Engineer: Which surface does this antibody Fv cover on the GOLD domain of mouse transmembrane emp24 domain-containing protein 5?

Target: KECFYQPMPLKASLEIEYQVLDGGELDIDFHLTSPEGRTLVFEQRKSDGVHTIETEDGDYMFCFDNTFSTISEKVIFFELIL

Starting antibody: VH: QVQLQESGPGLVKPSETLSLTCTVSGFSVSDSMLHWVRQAPGKGLEWLGVIVPGIFERYNTPFTSRLTISVDTSKNQFSLKLSSVTAADTAVYYCARTRLLAFQHWGQGTLVTVSS VL: EIVLTQSPDFQSVTPKEKVTITCRASQSIDTYLHWYQQKPDQSPKLLIKHTSELHSGIPSRFSGSGSGTDFTLTINSLEAEDAATYYCQQKYGGIYTFGQGTKLEIK

Here is the predicted structure of the unmutated complex.
């Protein structure tokens, strides 16, 4: 499980793209959490995703979680568009 | 402004290697998903392959033995080599970039003719 | 392997009419479907991404819909400049595929 943080200002746009490029069934669990700790996106066993959020002030956390898989290594491409 | 521009010989002899370069401006090749797509005259679009520099590459199944995509980050360029060409490889070749899962940026295309 | 099949292959259309183009995937796709326009001697141009999201700068007469295996591109009140070939596209397992194309011509 790998987590990343992106600070954002109030009323801005955060877009996130992810793709599983390699590993196992080409799937990953994805979490996006608001600065206040609310889960905004939770996707299980997905090969890709694109999400757009209107932000509040603070740090957004997004995580890629592979703990469900017997495969220890997956290659993920992701991009944030601010 | 984002731009991609293909360059290379417009004529290649059968059995030789087709070699093209895409010169990129407005973004860095090192952080990008970069593609080659071709279109035979009067035909549809055919995806050839993708590279994420230093991380990942994948080629469309018919091309896995003949196609190499490479990147020169110092020149902000990426290239295509297609070996053992035949007349069936005559096409307009496009370089392109995907963002948000879609082909958002395309070069203008370059026609390559395979003929004696 | 996922095959995208477009209908129709060709359609002759009258300006100001509504045009519908379909794209069908051979199995349910785990990614969004995208639409491109290509005019003669030009590179493809992105119209719609993620099934229904209009790309920046594209006229509002274009719209997209669908889910699962069945997707539709709609042009409301066709303009003469919309004469072009239209392609759908998806990605699965690191492999990108295009539909065979739909050519629209103006009567």
């Amino acid at each position: 499980k790998e987590c990343f943080y992106q600070p954002m200002p109030l009323k801005a746009s955060l877009e996130i793209e992810y793709q599983v490029l390699d590993g196992g069934e080409l799937d990953i669990d994805f979490h996006l959490t608001s600065p206040e700790g609310r889960t905004l996106v939770f996707e299980q066993r997905k090969s890709d995703g694109v999400h757009t959020i209107e932000t509040e002030d603070g740090d957004y956390m997004f995580c890629f979680d592979n703990t469900f898989s017997t495969i220890s290594e997956k290659v993920i491409f992701f991009e944030l568009i601010l | 402004q984002v731009q991609l521009q293909e360059s290379g010989p417009g004529l290649v002899k059968p059995s030789e290697t087709l070699s093209l370069t895409c010169t990129v401006s407005g973004f860095s090749v090192s952080d990008s998903m970069l593609h080659w797509v071709r279109q035979a005259p009067g035909k549809g679009l055919e995806w050839l392959g993708v590279i994420v520099p230093g991380i990942f590459e994948r080629y469309n199944t018919p091309f896995t033995s003949r196609l190499t995509i490479s990147v020169d980050t110092s020149k902000n360029q990426f290239s295509l080599k297609l070996s053992s060409v035949t007349a069936a490889d005559t096409a307009v070749y496009y370089c392109a970039r995907t963002r948000l899962l879609a082909f958002q940026h395309w070069g203008q295309g370059t026609l390559v003719t395979v003929s004696s | 392997e996922i095959v995208l099949t477009q209908s129709p292959d060709f359609q002759s259309v009258t300006p100001k009419e509504k045009v519908t183009i379909t794209c069908r995937a051979s199995q349910s796709i785990d990614t969004y479907l995208h639409w491109y326009q290509q005019k003669p001697d030009q590179s493809p141009k992105l119209l719609i991404k993620h099934t229904s999201e209009l790309h920046s700068g594209i006229p509002s007469r274009f719209s997209g819909s669908g889910s699962g295996t069945d997707f539709t591109l709609t042009i409301n009140s066709l303009e003469a400049e919309d004469a072009a070939t239209y392609y759908c596209q998806q990605k699965y397992g690191g492999i990108y595929t295009f539909g065979q194309g739909t050519k629209l011509e103006i009567k």

Analyst: It covers several strands and an adjoining loop, where acidic side chains mix with hydrophobic ones. All structures and binding changes here are computational predictions, not observations. Numbering runs sequentially along each chain.

Engineer: What does heavy-chain Leu100Lys do in CDR-H3?

Analyst: The leucine rests against target Ile81, and its backbone hydrogen-bonds to target Glu17. With lysine, computed binding goes down, so leucine stays. The variant cannot be placed reliably, but a charge probably suits this hydrophobic contact poorly.

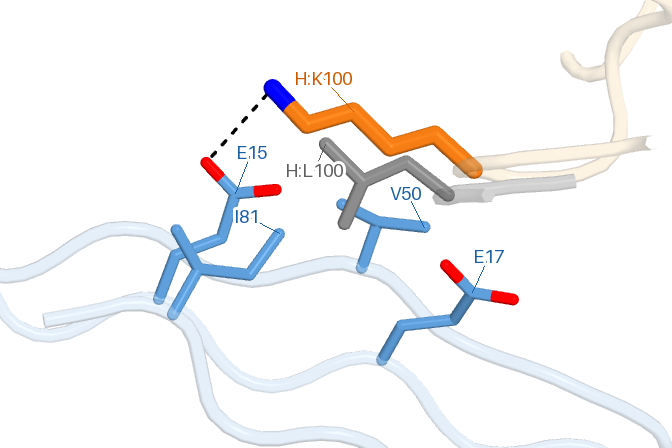
Heavy-chain Leu100Lys, old side chain gray and new orange, with target Glu15, Glu17, Val50 and Ile81 in blue. The close-ups each come from a single predicted structure, whose polar contacts are dashed; some don't hold up in repeat predictions, and the text doesn't count them.

Engineer: And heavy-chain Ile55Tyr, in CDR-H2?

Analyst: The isoleucine only grazes target Val75. The mutation is expected to enhance affinity and joins the baseline. Tyrosine finds no lasting contact, so the effect may be indirect: light-chain Gly94 and Tyr96 gain hydrogen bonds to target Leu21 and Gln19, respectively.

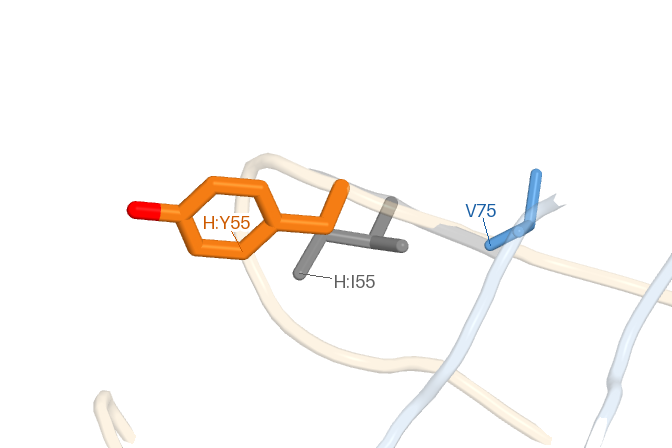
Heavy-chain Ile55Tyr with target Val75.

Engineer: What about its neighbour, heavy-chain Phe56Tyr?

Analyst: The phenylalanine lies against target Leu21. This is a predicted loss and is dropped. Tyrosine hydrogen-bonds to that leucine's backbone, but heavy-chain Arg58 loses its salt bridge to target Asp22 and nearby packing shifts, which may outweigh the new bond.

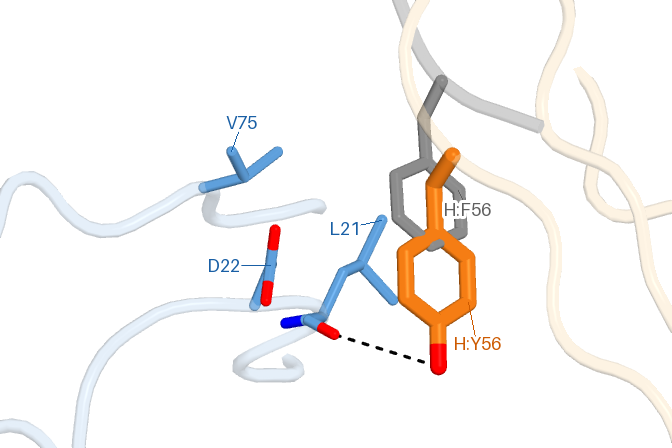
Heavy-chain Phe56Tyr with target Leu21, Asp22 and Val75.

Engineer: How does light-chain Gly94Trp fare in CDR-L3?

Analyst: The glycine shares a backbone-to-backbone hydrogen bond with target Leu21. Computed binding probably goes down, and the baseline holds. Tryptophan keeps the bond and adds packing there, so the contacts don't explain the result.

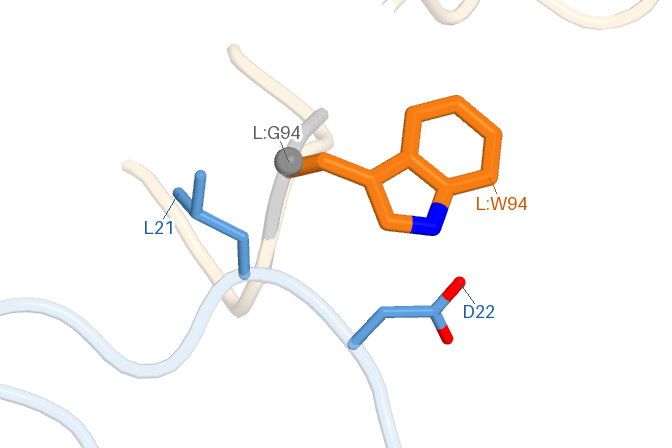
Light-chain Gly94Trp with target Leu21 and Asp22.

Engineer: And light-chain Gly94Asn, starting from that same backbone bond?

Analyst: That gives a slight predicted gain and is carried forward. Asparagine hydrogen-bonds to the backbone of target Val20 and Leu21. A compact polar side chain seems to suit this exposed backbone, though losing the heavy-chain Arg58 salt bridge may limit the benefit.

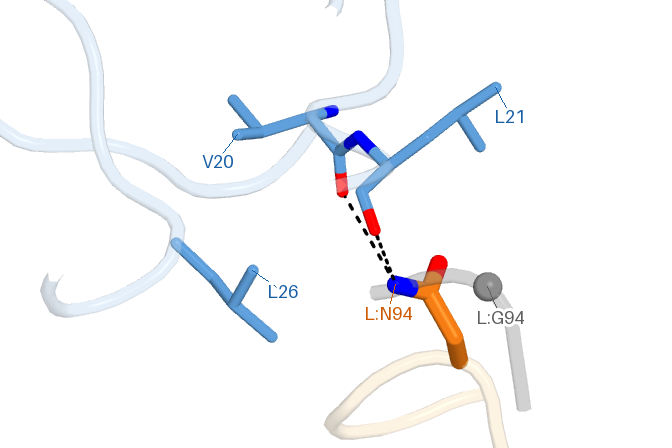
Light-chain Gly94Asn with target Val20, Leu21 and Leu26.

Engineer: What happens with heavy-chain Phe56Tyr/light-chain Gly93Arg?

Analyst: The phenylalanine contacts target Leu21, while the glycine brushes target Leu26. Computed binding goes up, and both mutations are kept. Tyrosine again bonds to the Leu21 backbone, and arginine lies against Leu26, plausibly using its long hydrocarbon stem. Neither is isolated on this baseline, so the credit belongs to the pair.

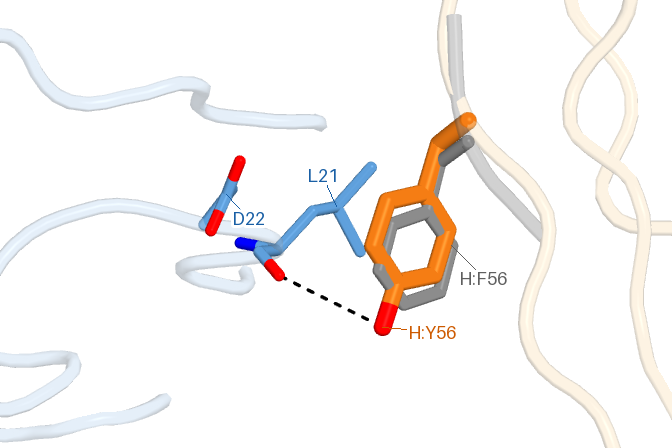
Heavy-chain Phe56Tyr with target Leu21 and Asp22.

Engineer: What about light-chain Thr31Ser, in CDR-L1?

Analyst: The threonine has no stable contact with the target. Serine is expected to enhance affinity slightly and enters the baseline. It makes no stable contact either, leaving the cause unclear.

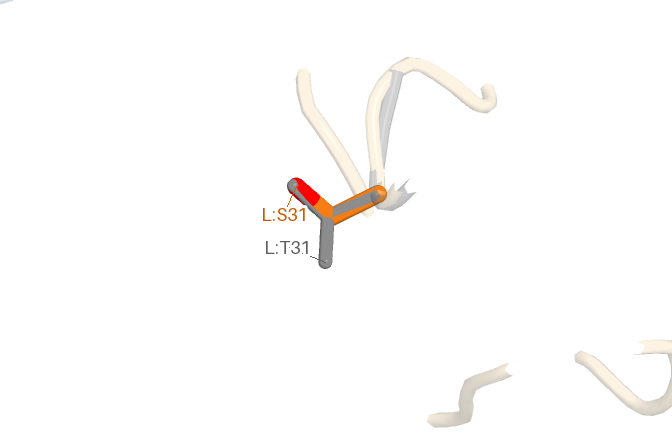
Light-chain Thr31Ser, with no target residue close enough to draw.

Engineer: And heavy-chain Leu101Ala, in CDR-H3?

Analyst: The leucine sits against target Gln19, Asp48 and Val50. The predicted loss is large, so leucine stays. Alanine scarcely reaches Gln19, and heavy-chain Leu100 loses its contacts with target Glu17 and Ile81. The larger side chain probably both fills this space and positions the loop.

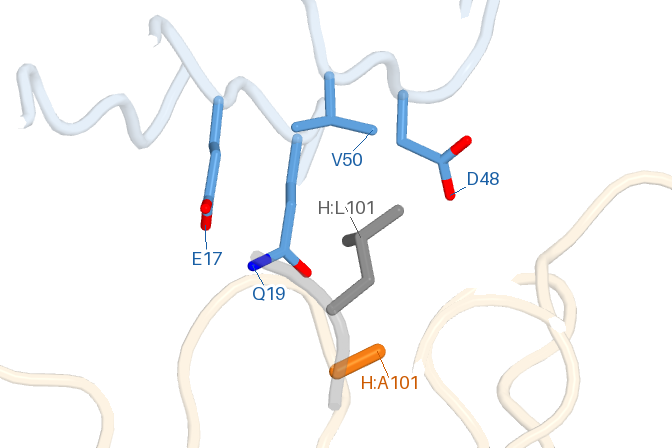
Heavy-chain Leu101Ala with target Glu17, Gln19, Asp48 and Val50.

Engineer: What does heavy-chain Met33Val do in CDR-H1?

Analyst: The methionine spans target Gln19 and Phe77. Computed binding is about level, and the baseline stands. Valine holds only Phe77, and heavy-chain Tyr56 loses its hydrogen bond, but extra CDR-H3 packing against target Glu15 and Glu17 may compensate.

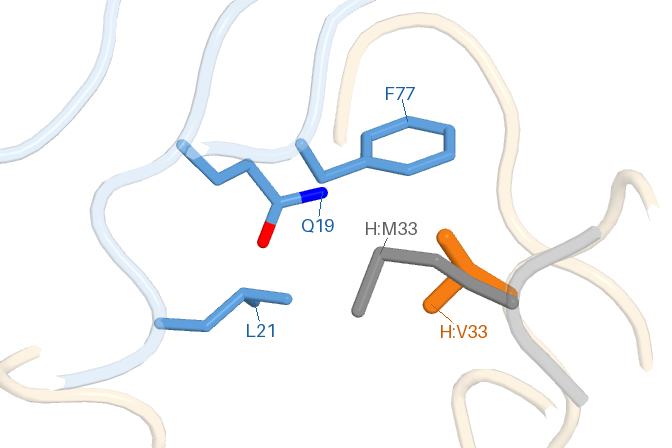
Heavy-chain Met33Val with target Gln19, Leu21 and Phe77.

Engineer: How about heavy-chain Asp31Gly/Tyr55Ile/Arg99Gln?

Analyst: The aspartate skims target Phe77, the tyrosine has no steady partner, and the arginine forms a salt bridge with target Glu79 while leaning on Ile81. Together the mutations bring a predicted gain and become the baseline. Glutamine hydrogen-bonds to Glu79, glycine and isoleucine make only glancing contacts, and heavy-chain Leu100 gains packing against target Glu15. Removing an aspartate near an acidic surface might help, but the three effects cannot be separated.

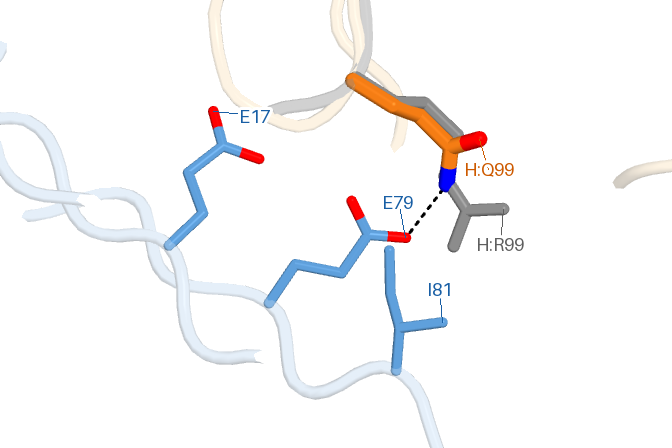
Heavy-chain Arg99Gln with target Glu17, Glu79 and Ile81.

Engineer: And light-chain Arg93Leu?

Analyst: The arginine rests on target Leu26. Predicted affinity hardly moves, so arginine remains. Leucine covers the same residue, suggesting that packing matters more than charge here.

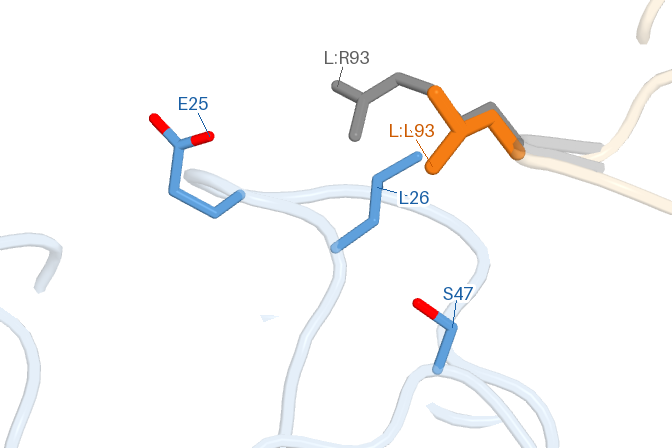
Light-chain Arg93Leu with target Glu25, Leu26 and Ser47.

Engineer: What comes of heavy-chain Tyr56Phe/light-chain Thr51Asn?

Analyst: The tyrosine touches target Leu21 and bonds to its backbone, while the CDR-L2 threonine has no persistent contact. Computed binding is essentially unchanged, and neither mutation is kept. Phenylalanine retains the packing without the bond, and asparagine finds no partner. The hydroxyl may be dispensable, although a new hydrogen bond from light-chain Ser31 to target Asp48 could mask its loss.

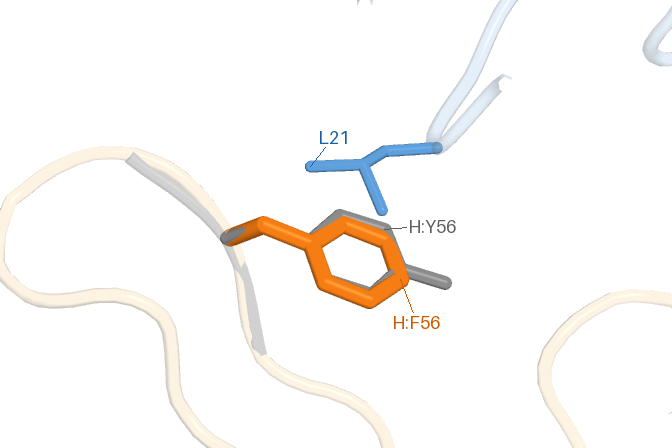
Heavy-chain Tyr56Phe with target Leu21.

Engineer: And heavy-chain Met33Lys/light-chain Lys91Gln?

Analyst: The methionine contacts target Gln19 and Phe77, while the CDR-L3 lysine hydrogen-bonds to Gln19 and pairs with target Asp48. The prediction is roughly a tie, leaving the baseline in place. Glutamine largely gives up both bonds, but the new lysine keeps the Phe77 packing, bonds to Gln19 and forms a salt bridge with target Glu17. One set of polar contacts appears to replace another.

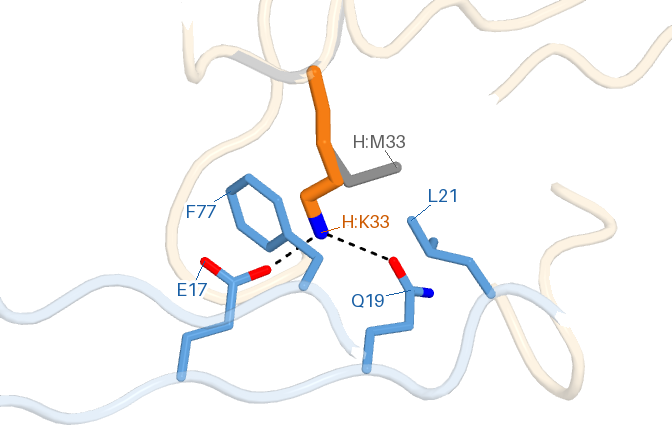
Heavy-chain Met33Lys with target Glu17, Gln19, Leu21 and Phe77.

Engineer: What about heavy-chain Gly31Met?

Analyst: This CDR-H1 glycine just brushes target Phe77. Expected affinity is about the same, so glycine stays. Methionine also makes only marginal contact, so its extra bulk probably goes unused.

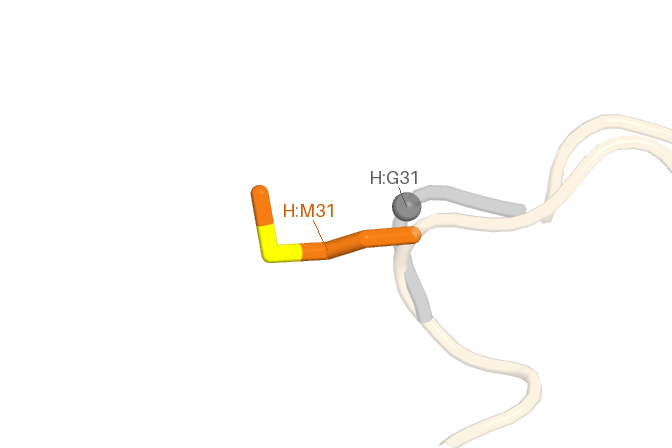
Heavy-chain Gly31Met, with no target residue close enough to draw.

Engineer: How does heavy-chain Tyr56Phe/Gln99Arg compare?

Analyst: The tyrosine hydrogen-bonds to the backbone of target Leu21, and the glutamine to target Glu79. Computed binding holds about steady, and the variant is set aside. Phenylalanine keeps only the packing, while arginine regains the Glu79 salt bridge and its contact with target Ile81. The effects may cancel, or both may be small.

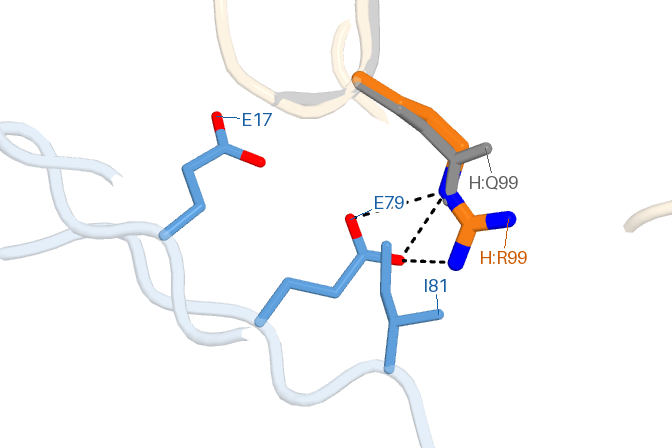
Heavy-chain Gln99Arg with target Glu17, Glu79 and Ile81.

Engineer: And light-chain Tyr96Thr, in CDR-L3?

Analyst: On this baseline, the tyrosine only grazes target Gln19. No clear change in affinity is predicted, so it stays. Threonine has no lasting contact, but there was apparently little to lose.

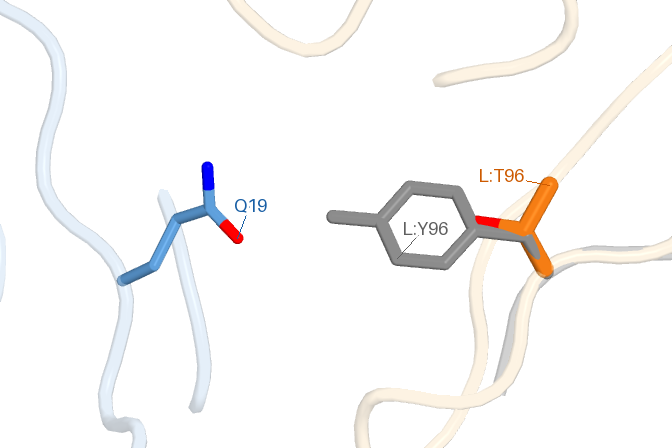
Light-chain Tyr96Thr with target Gln19.

Engineer: Which design comes out best overall?

Analyst: The one with heavy-chain Asp31Gly/Phe56Tyr/Arg99Gln and light-chain Thr31Ser/Gly93Arg/Gly94Asn, a large predicted gain over the start, with a confidently modelled interface. Heavy-chain position 55 is back to isoleucine.

Its sequence: VH: QVQLQESGPGLVKPSETLSLTCTVSGFSVSGSMLHWVRQAPGKGLEWLGVIVPGIYERYNTPFTSRLTISVDTSKNQFSLKLSSVTAADTAVYYCARTQLLAFQHWGQGTLVTVSS VL: EIVLTQSPDFQSVTPKEKVTITCRASQSIDSYLHWYQQKPDQSPKLLIKHTSELHSGIPSRFSGSGSGTDFTLTINSLEAEDAATYYCQQKYRNIYTFGQGTKLEIK

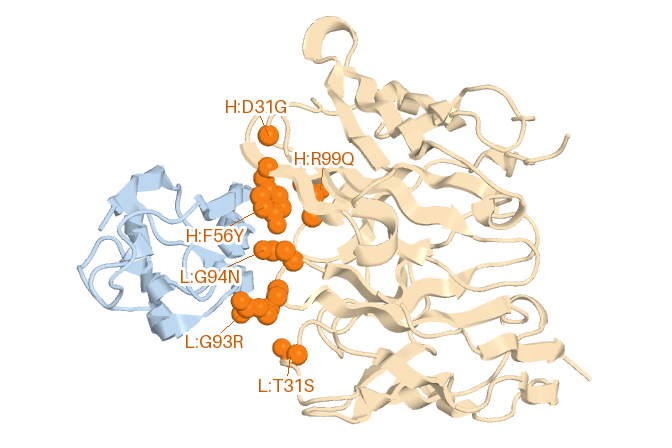
The final complex, target pale blue and antibody pale orange, with side chains that differ from the start as orange spheres.

Engineer: So what does this target want from a binder?

Analyst: The predictions favor a hydrophobic centre, with heavy-chain Leu100 and Leu101 covering the strands around target Val50 and Ile81. Beside target Leu21, they favor an aromatic ring at heavy-chain 56 and a compact hydrogen-bonding side chain, asparagine, at light-chain 94. Either arginine or leucine at light-chain 93 can cover target Leu26, and either methionine or valine at heavy-chain 33 can meet target Phe77.

The target's acids take polar or basic partners, with heavy-chain Arg97 and Gln99 at Glu79 and light-chain Lys91 at Asp48, though other arrangements fare similarly. The predictions argue against lysine at heavy-chain 100, probably against tryptophan at light-chain 94, and most strongly against shrinking heavy-chain Leu101 to alanine.